# Reshaping a minibinder's interface with a DUF3168 protein

The starting design is a 92-residue helical minibinder that lies across helix, strand and loop residues of its target, a DUF3168 domain-containing protein from Bacillales. Every structure and binding effect described here is computed rather than measured.

Target: MIIQNKLASWNLQKAIYNRLSTDAALNEVIKGVFDNPNKDTPFPYVSIGEDTSTPFETKVTFGENITTVIHAWSRAEDGRREAKEILSLVMQALTKEPLEVEGFKPLQLSFLQSQVITDIDGVTQHGILRIRIYINN

Starting design: MKAFLDEFFARLARYAEDPEALRRFEREARRLAEAEEYEEMLRLIARHYEENFAPLEGSDPDAASNAKGIFYALRYHALREIKWRDEERARQ

Co-folded model of the target and the binder:
Amino acid sequence: MIIQNKLASWNLQKAIYNRLSTDAALNEVIKGVFDNPNKDTPFPYVSIGEDTSTPFETKVTFGENITTVIHAWSRAEDGRREAKEILSLVMQALTKEPLEVEGFKPLQLSFLQSQVITDIDGVTQHGILRIRIYINN
Amino acid sequence: MKAFLDEFFARLARYAEDPEALRRFEREARRLAEAEEYEEMLRLIARHYEENFAPLEGSDPDAASNAKGIFYALRYHALREIKWRDEERARQ
Repeated sequence: MIIQNKLASWNLQKAIYNRLSTDAALNEVIKGVFDNPNKDTPFPYVSIGEDTSTPFETKVTFGENITTVIHAWSRAEDGRREAKEILSLVMQALTKEPLEVEGFKPLQLSFLQSQVITDIDGVTQHGILRIRIYINN
Repeated sequence: MKAFLDEFFARLARYAEDPEALRRFEREARRLAEAEEYEEMLRLIARHYEENFAPLEGSDPDAASNAKGIFYALRYHALREIKWRDEERARQ
């Protein structure tokens, strides 16, 4: 059961990455989707955070409640606006058509919270988008 | 669908500036879900957002961002229902 939850989370992460990395409108604004950003990563960009997962059951099937975080990073002069724009493009990309998750059926996608905060350096704007996906096998 | 719509409208109410418009939207959305007319639901979603929530993008961008996410979730659900219906029909 725990092993199965890790597999769904991994396949979901791949589906999100593939969708965000290939969406034309999003990628006209960002430099890329980076798994392991560092000080040389070009702004603006998107990264995908770690998942958390809780199981649920329907009367017929097992499923998972997966929460993940998408990060947007901007250093533009109007960086709060740019970060909000990037989060909106992420939401659009994730919802423009059903996600295809290998071996699983994503039943529902919800956006739990969207916010932009100024990073400790005072210049980097950090967009945070928390999403919840109910996925069924 | 009913439980999803209950959660959707409860969350959306936090951002609605026109409760009467929200109630009309809710009635029509539930009617379309009962009738399984999800293509029309997609049109309703887009129209209602533009008329009642898009103005928030200028006046309260944080609220607009959160409301937009709620609308995108409903759009995703409608698209999923259409896909399942089409797959069912293709098997026949």

The binder's helix 4 makes most of the contacts. Near its beginning, Asp62 forms a salt bridge with target Lys84. Midway, Tyr72 rests against target Met91, Gln92, Thr95 and Phe111, and Tyr76 against target Thr95, Pro98 and Leu109. Farther along, Lys83 pairs with target Glu100. From helix 1, Glu7 pairs with target Arg132, and Arg11 hydrogen-bonds to the backbone of target Phe111.

Each design modifies, and is compared with, the current lead, initially this starting design.

## 1. Tyr72→Ile

Tyr72→Ile, in helix 4, leaves predicted binding about the same. The binder docks differently, however: Ile72 meets target Val69, Ile128 and Arg130, away from the tyrosine's patch around target Met91. Similar outcomes can hide different interfaces. The current lead stays.

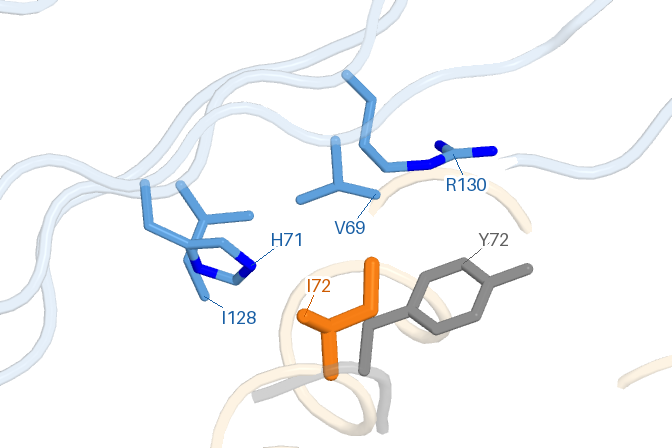
Tyr72→Ile with the old binder laid onto the new pose, showing the old side chain in gray, the new in orange, and target Val69, His71, Ile128 and Arg130 in blue. Dashes in these pictures mark polar contacts in a single prediction; some don't hold up in repeat predictions, and the text doesn't count them.

## 2. Gly69→Val

With Gly69→Val in helix 4, the design is predicted to bind more weakly. Glycine only grazes target Met91 and Phe111, and the valine design has no reliable pose, so contacts cannot explain the loss. Glycine is retained.

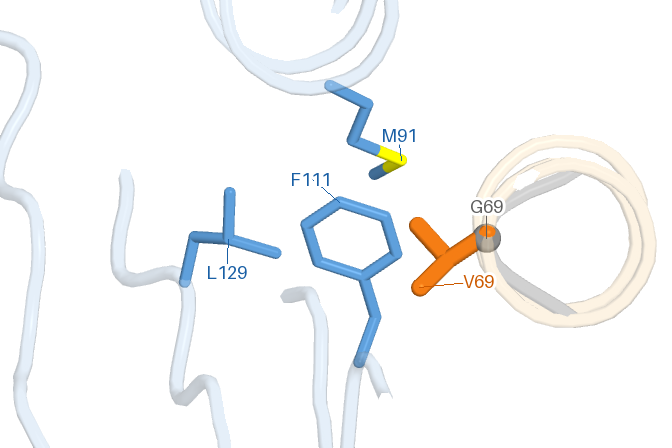
Gly69→Val laid onto the earlier pose, beside target Met91, Phe111 and Leu129.

## 3. His77→Asn

His77→Asn, in helix 4, is predicted to boost binding greatly. Histidine only brushes target Leu107, whereas asparagine hydrogen-bonds to the backbone of target Leu109. Its short amide probably suits the exposed backbone of this strand.

Elsewhere, binder Phe4 and Glu7 engage target Ser110, and binder Asn66 meets target Phe111, while binder Pro61, Ser65 and Lys68 lose contacts. This design becomes the current lead.

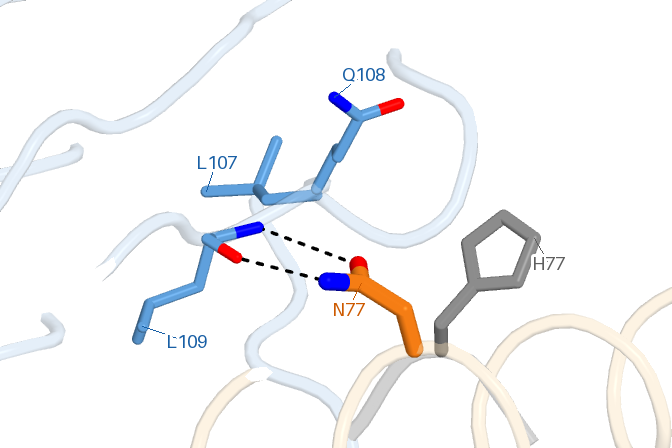
His77→Asn beside target Leu107, Gln108 and Leu109.

## 4. Arg11→Trp/Tyr76→His

The predicted effect of Arg11→Trp/Tyr76→His is strongly negative. In the current lead, Arg11 of helix 1 bonds to the backbone of target Phe111 and touches target Leu112, though it sits near the like-charged target Arg132. Tyr76 of helix 4 nestles among target residues from Thr95 to Leu109, bonding to the backbones of target Leu99 and Leu107.

The new design finds no dependable pose and is dropped. Histidine may be too short to span the tyrosine's site, but neither replacement can be blamed alone.

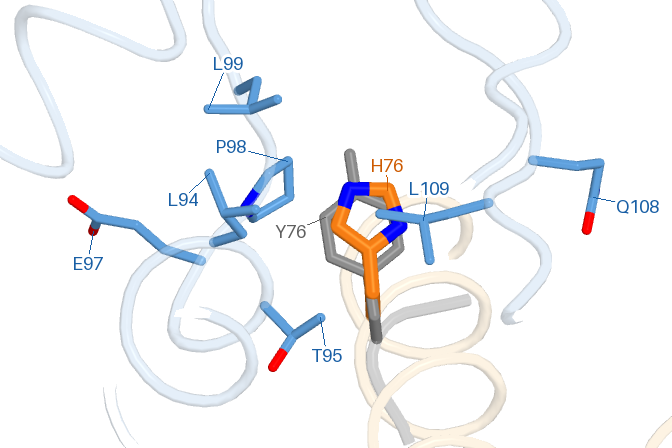
Tyr76→His among target Thr95, Pro98, Leu99 and Leu109.

## 5. Lys83→Met

Lys83→Met, late in helix 4, is predicted to diminish binding. Methionine still touches target Pro98 and adds target Pro106, but gives up lysine's salt bridge with target Glu100. Nonpolar contact apparently cannot repay the lost charge pair, so lysine stays.

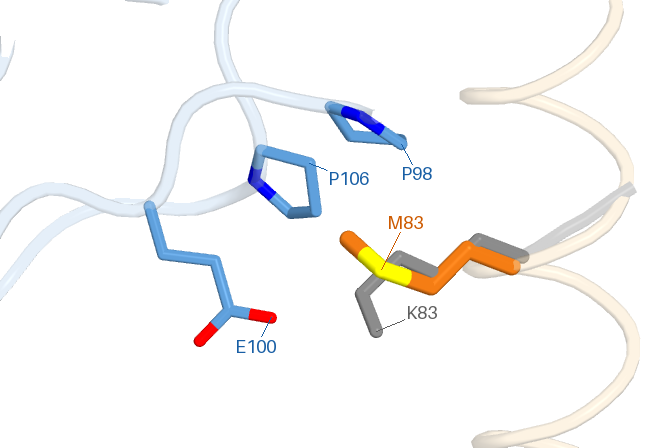
Lys83→Met near target Pro98, Glu100 and Pro106.

## 6. Tyr76→Gly

The Tyr76→Gly design is predicted to bind far more weakly. Glycine has neither the ring that fills the space around target Pro98 and Leu109 nor a hydroxyl to reach the target backbone, and no trustworthy pose emerges. This single replacement suggests that Tyr76 is an anchor, and the tyrosine is kept.

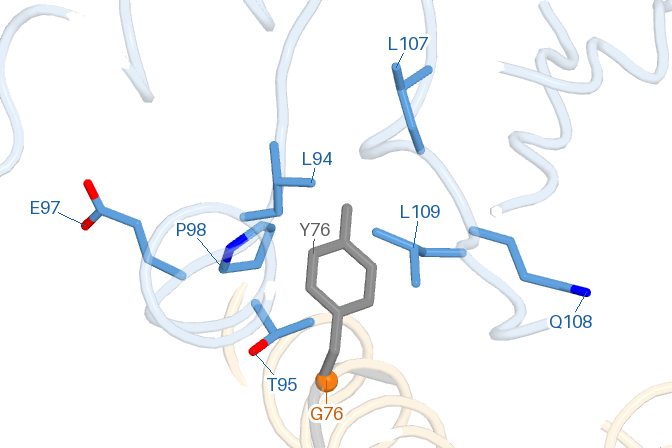
Tyr76→Gly laid onto the earlier pose, among target Thr95, Pro98, Leu107 and Leu109.

## 7. Leu79→Gln

Leu79→Gln, in helix 4, has a strongly negative predicted effect. Leucine only skims target Thr95, Lys96 and Pro98, while glutamine makes no lasting contact and the binder docks differently. Such light contacts do not explain so large a loss. Leucine remains.

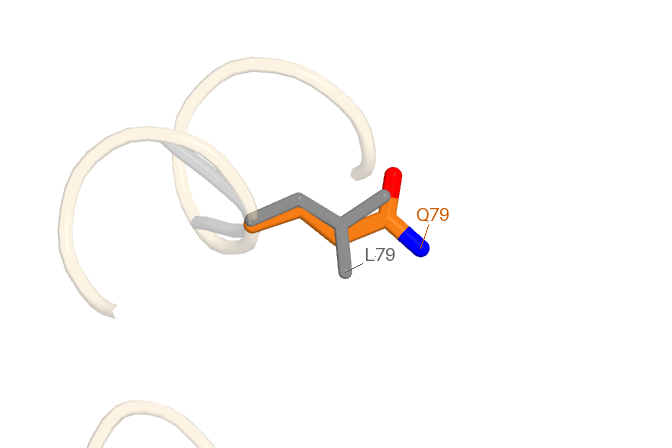
Leu79→Gln with the old binder laid onto the new pose and no target residue close enough to draw.

## 8. Leu79→Met

Leu79→Met is predicted to diminish binding sharply. Methionine holds no steady contact, and the pose shifts, parting binder Phe4 from target Ser110 and binder Tyr76 from target Leu107. With both a polar and a nonpolar substitute faring badly, leucine's branched shape may matter, and it stays.

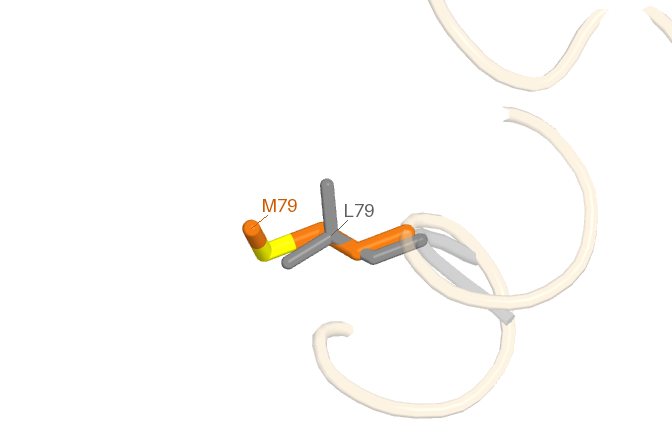
Leu79→Met with the old binder laid onto the new pose and no target residue within drawing range.

## 9. Asn77→Asp

With Asn77→Asp, the design is predicted to bind much more weakly. The hydrogen bond to the backbone of target Leu109 disappears, leaving a glancing contact with target Gln108, and helix 1 loses its contacts with target Ser110. Aspartate resembles asparagine in shape but is charged and cannot donate a hydrogen bond, which suggests that the site needs a donor. Asn77 is kept.

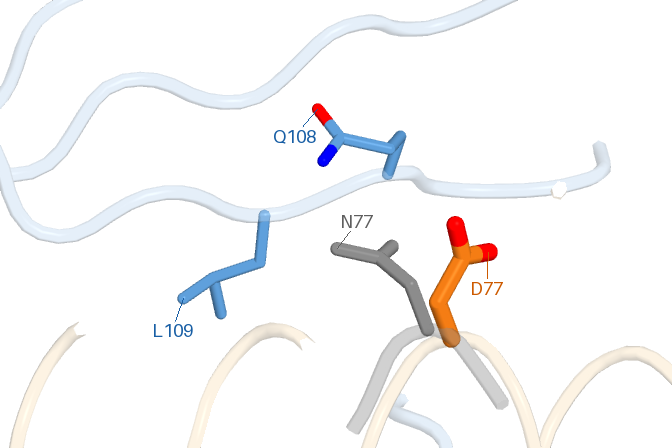
Asn77→Asp beside target Gln108 and Leu109.

## 10. Phe8→Ile

For Phe8→Ile, in helix 1, the predicted effect is large and negative. Phenylalanine has no persistent target contact, and isoleucine merely grazes target Ile117 in a shifted pose. Binder Glu7 loses its bond to target Ser110, and binder Trp84 leaves target Pro106. The cause may be indirect, through how the binder's helices fit together. The current lead stands.

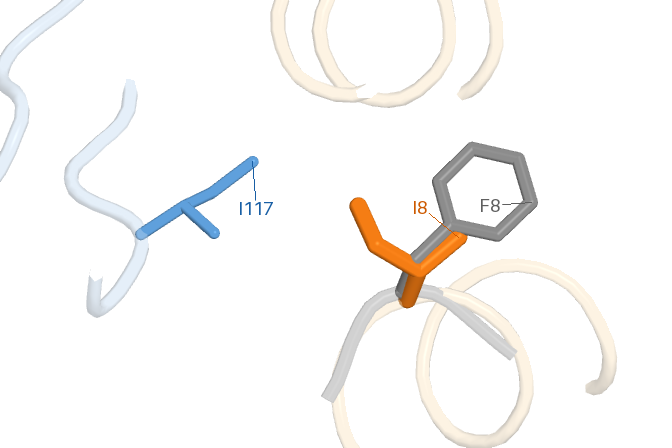
Phe8→Ile near target Ile117, with the old binder laid onto the new pose.

## 11. Ser65→Leu

Ser65→Leu, early in helix 4, is predicted to boost binding. Serine hardly reaches target Lys84 and Ser114, while leucine presses against both and against target Leu87, Ser88 and Met91. It plausibly fills a partly nonpolar space between the target's helix and strand.

Binder Asn66 and Arg75 gain hydrogen bonds to target Ser114 and Thr95, respectively, although binder Tyr76 lets go of target Leu107. This design becomes the current lead, carrying Leu65 and Asn77.

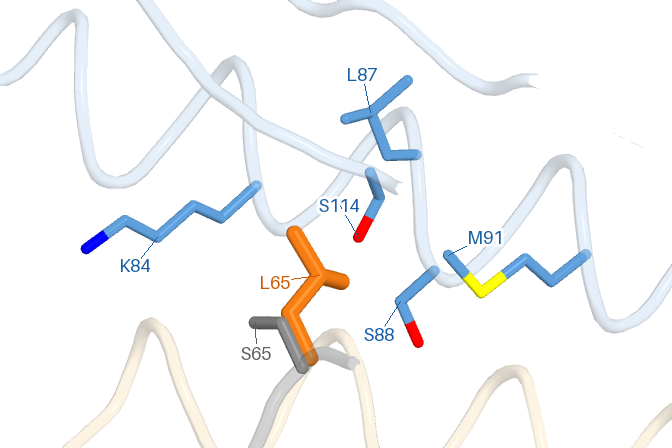
Ser65→Leu among target Lys84, Leu87, Ser88, Met91 and Ser114.

## 12. Arg75→Tyr

Arg75→Tyr, in helix 4, gives a design predicted to bind more weakly. Arginine hydrogen-bonds to both the backbone and side chain of target Thr95, which tyrosine scarcely touches. A rigid ring probably cannot mimic arginine's flexible reach and multiple donors, so arginine stays.

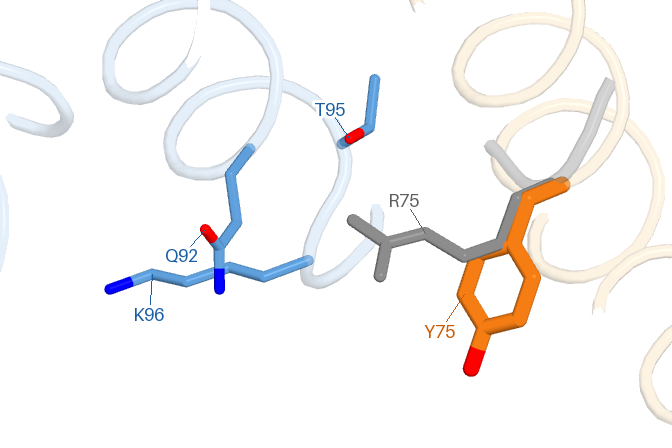
Arg75→Tyr near target Gln92, Thr95 and Lys96.

## 13. Gly69→Ala

The predicted effect of Gly69→Ala is negative. Alanine sits more firmly on target Met91 and Phe111 than glycine does, but binder Asn66 and Ile70 lose contact with that same phenylalanine. Other contacts are gained, so the cause is unclear. The replacement is set aside.

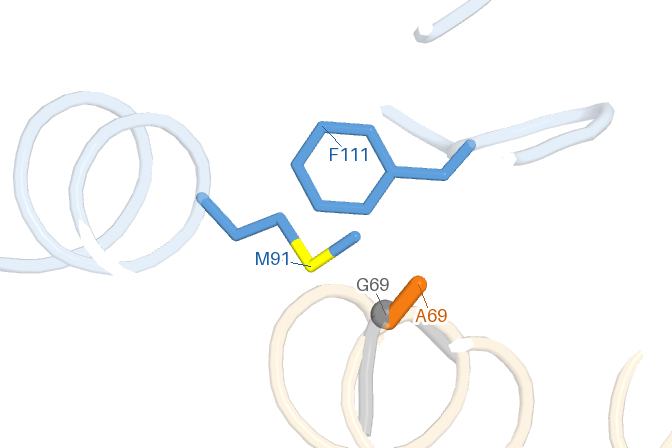
Gly69→Ala beside target Met91 and Phe111.

## 14. Phe4→Tyr

Phe4→Tyr, in helix 1, is predicted to leave binding essentially unchanged. Both rings lie against target Gln108, and tyrosine also reaches target Ser110. The added hydroxyl seems tolerated without benefit, and the current lead keeps phenylalanine.

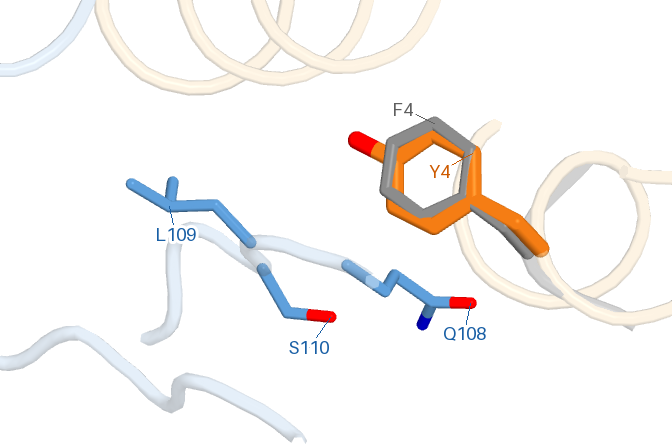
Phe4→Tyr alongside target Gln108, Leu109 and Ser110.

## 15. Tyr72→Thr/Asn77→Ser

Tyr72→Thr/Asn77→Ser is predicted to diminish binding greatly. The old contacts around target Met91 and Leu109 give way to a different pose: binder Thr72 bonds to target Arg130, and binder Ser77 to target Asp119. The shorter side chains may not reach the original partners, though their separate effects are unknown. Neither is carried forward.

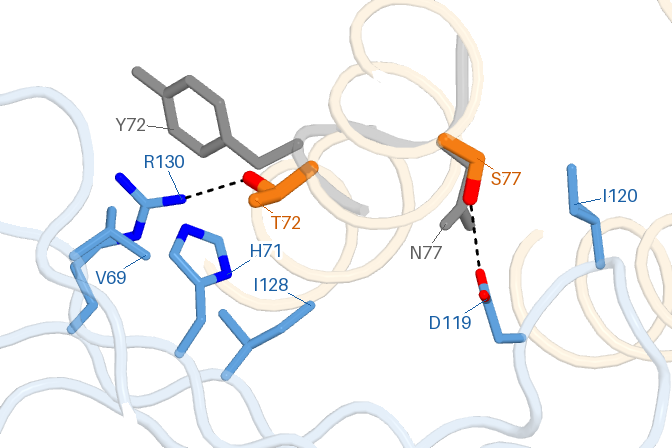
Tyr72→Thr/Asn77→Ser with the old binder laid onto the new pose, near target Asp119, Ile120, Ile128 and Arg130.

## 16. Arg80→Val

The predicted effect of Arg80→Val, in the binder's helix 4, is neutral. Arginine touches target Leu107 and bonds to its backbone. Valine keeps the contact, loses the bond and adds target Pro98, which may be an even trade. The current lead is unchanged.

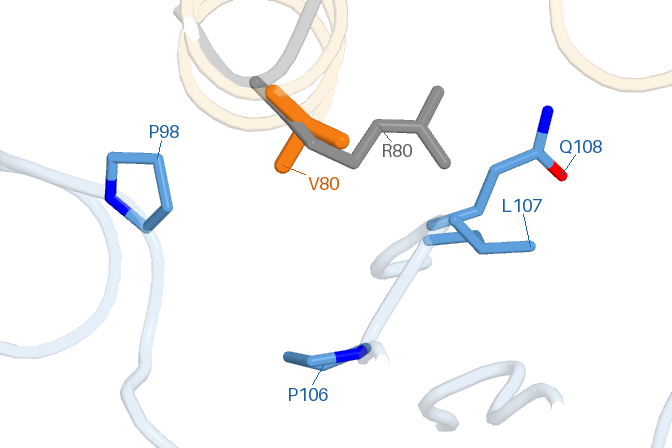
Binder Arg80→Val near target Pro98, Pro106, Leu107 and Gln108.

## 17. Phe8→Gln/Arg11→Leu

With Phe8→Gln/Arg11→Leu in helix 1, the design is predicted to bind more tightly. Gln8 hydrogen-bonds to the backbone of target Phe111, where Phe8 had no steady partner. Arg11 rested on target Leu112, while Leu11 lightly touches target Phe111 and Leu112.

Binder Glu7 regains its salt bridge with target Arg132, perhaps helped by the removal of a nearby positive charge, although binder Asn66 and Arg75 lose some hydrogen bonding. Neither replacement can be credited alone, and both enter the current lead.

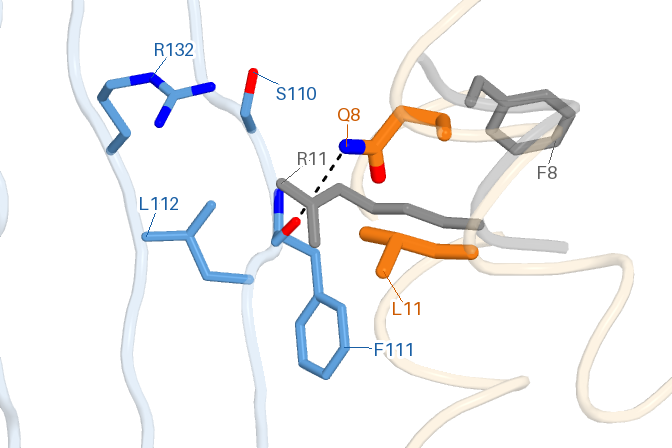
Phe8→Gln/Arg11→Leu beside target Ser110, Phe111, Leu112 and Arg132.

## 18. Gly69→Leu

Gly69→Leu makes little difference to predicted binding. Leucine settles on target Met91 and Phe111, which glycine only skims, while binder Leu65 trades target Leu87 and Ser114 for target Ser88. The smaller alanine and valine fared worse in earlier leads, so size alone cannot explain this position. Glycine stays.

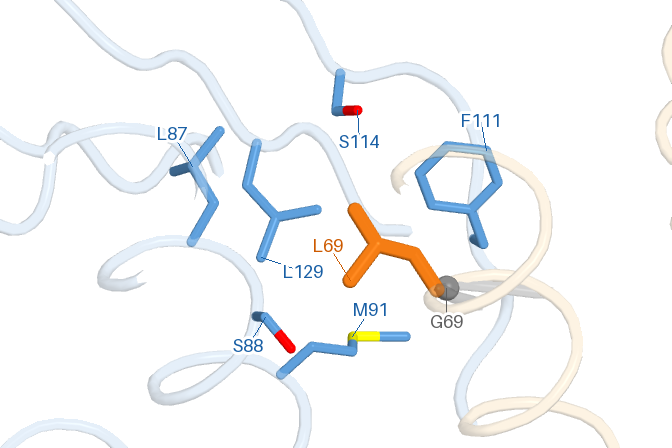
Gly69→Leu among target Leu87, Ser88, Met91 and Phe111.

## 19. Ile70→Met

Ile70→Met, in helix 4, is predicted to diminish binding. Isoleucine lies against target Phe111, whereas methionine only brushes target Phe111 and Leu112, and binder Gln8 loses its backbone hydrogen bond. The more rigid isoleucine may support this patch better, and it is retained.

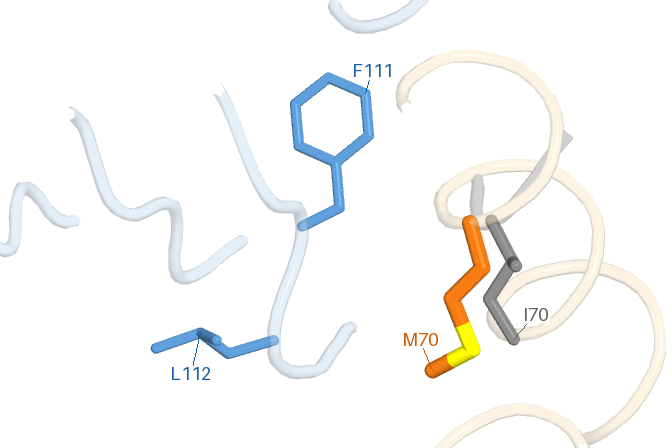
Ile70→Met beside target Phe111 and Leu112.

## What this target wants from a binder

The best design overall is design 17, which carries Phe8→Gln/Arg11→Leu/Ser65→Leu/His77→Asn and is predicted to bind far more tightly than the start, with a confidently modelled interface.

Final design: MKAFLDEQFALLARYAEDPEALRRFEREARRLAEAEEYEEMLRLIARHYEENFAPLEGSDPDAALNAKGIFYALRYNALREIKWRDEERARQ

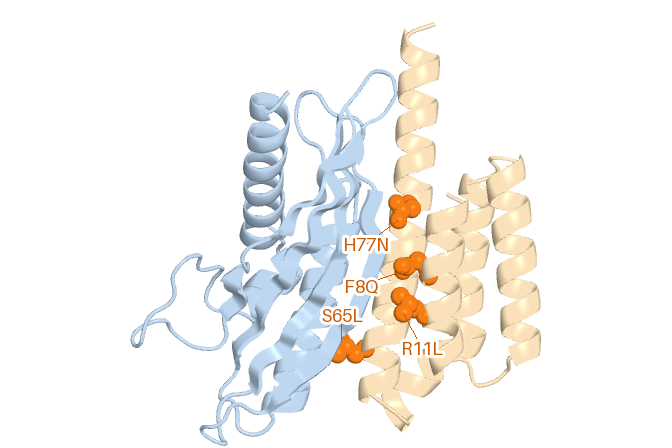
The final complex, with the target in pale blue, the binder in pale orange and the side chains that differ from the start as orange spheres.

The predictions favor a binder that hydrogen-bonds to the target's exposed backbone. Tyrosine at position 76 combines broad packing with bonds to target Leu99 and Leu107, and a neutral amide at 77 meets target Leu109. Glutamine at 8, tested only alongside leucine at 11, extends the pattern to target Phe111.

Around these bonds, the models favor leucine at binder position 65 against the target's helix, isoleucine at 70 against target Phe111, and arginine at 75 reaching target Thr95. Binder Tyr72 covers target Met91, and both designs lacking it dock differently. Complementary charges border the site: binder Lys83 with target Glu100, binder Glu7 with target Arg132, and binder Asp62 with target Arg80 and Lys84.

The predictions argue against stripping the binder's side chain at 76, placing an acid at 77, removing the charge at 83 or putting isoleucine at 8. They also favor keeping Leu79 despite its light contacts, and show no gain from enlarging Gly69. Tyrosine at 4 and valine at 80 are tolerated, but neither is predicted to boost binding.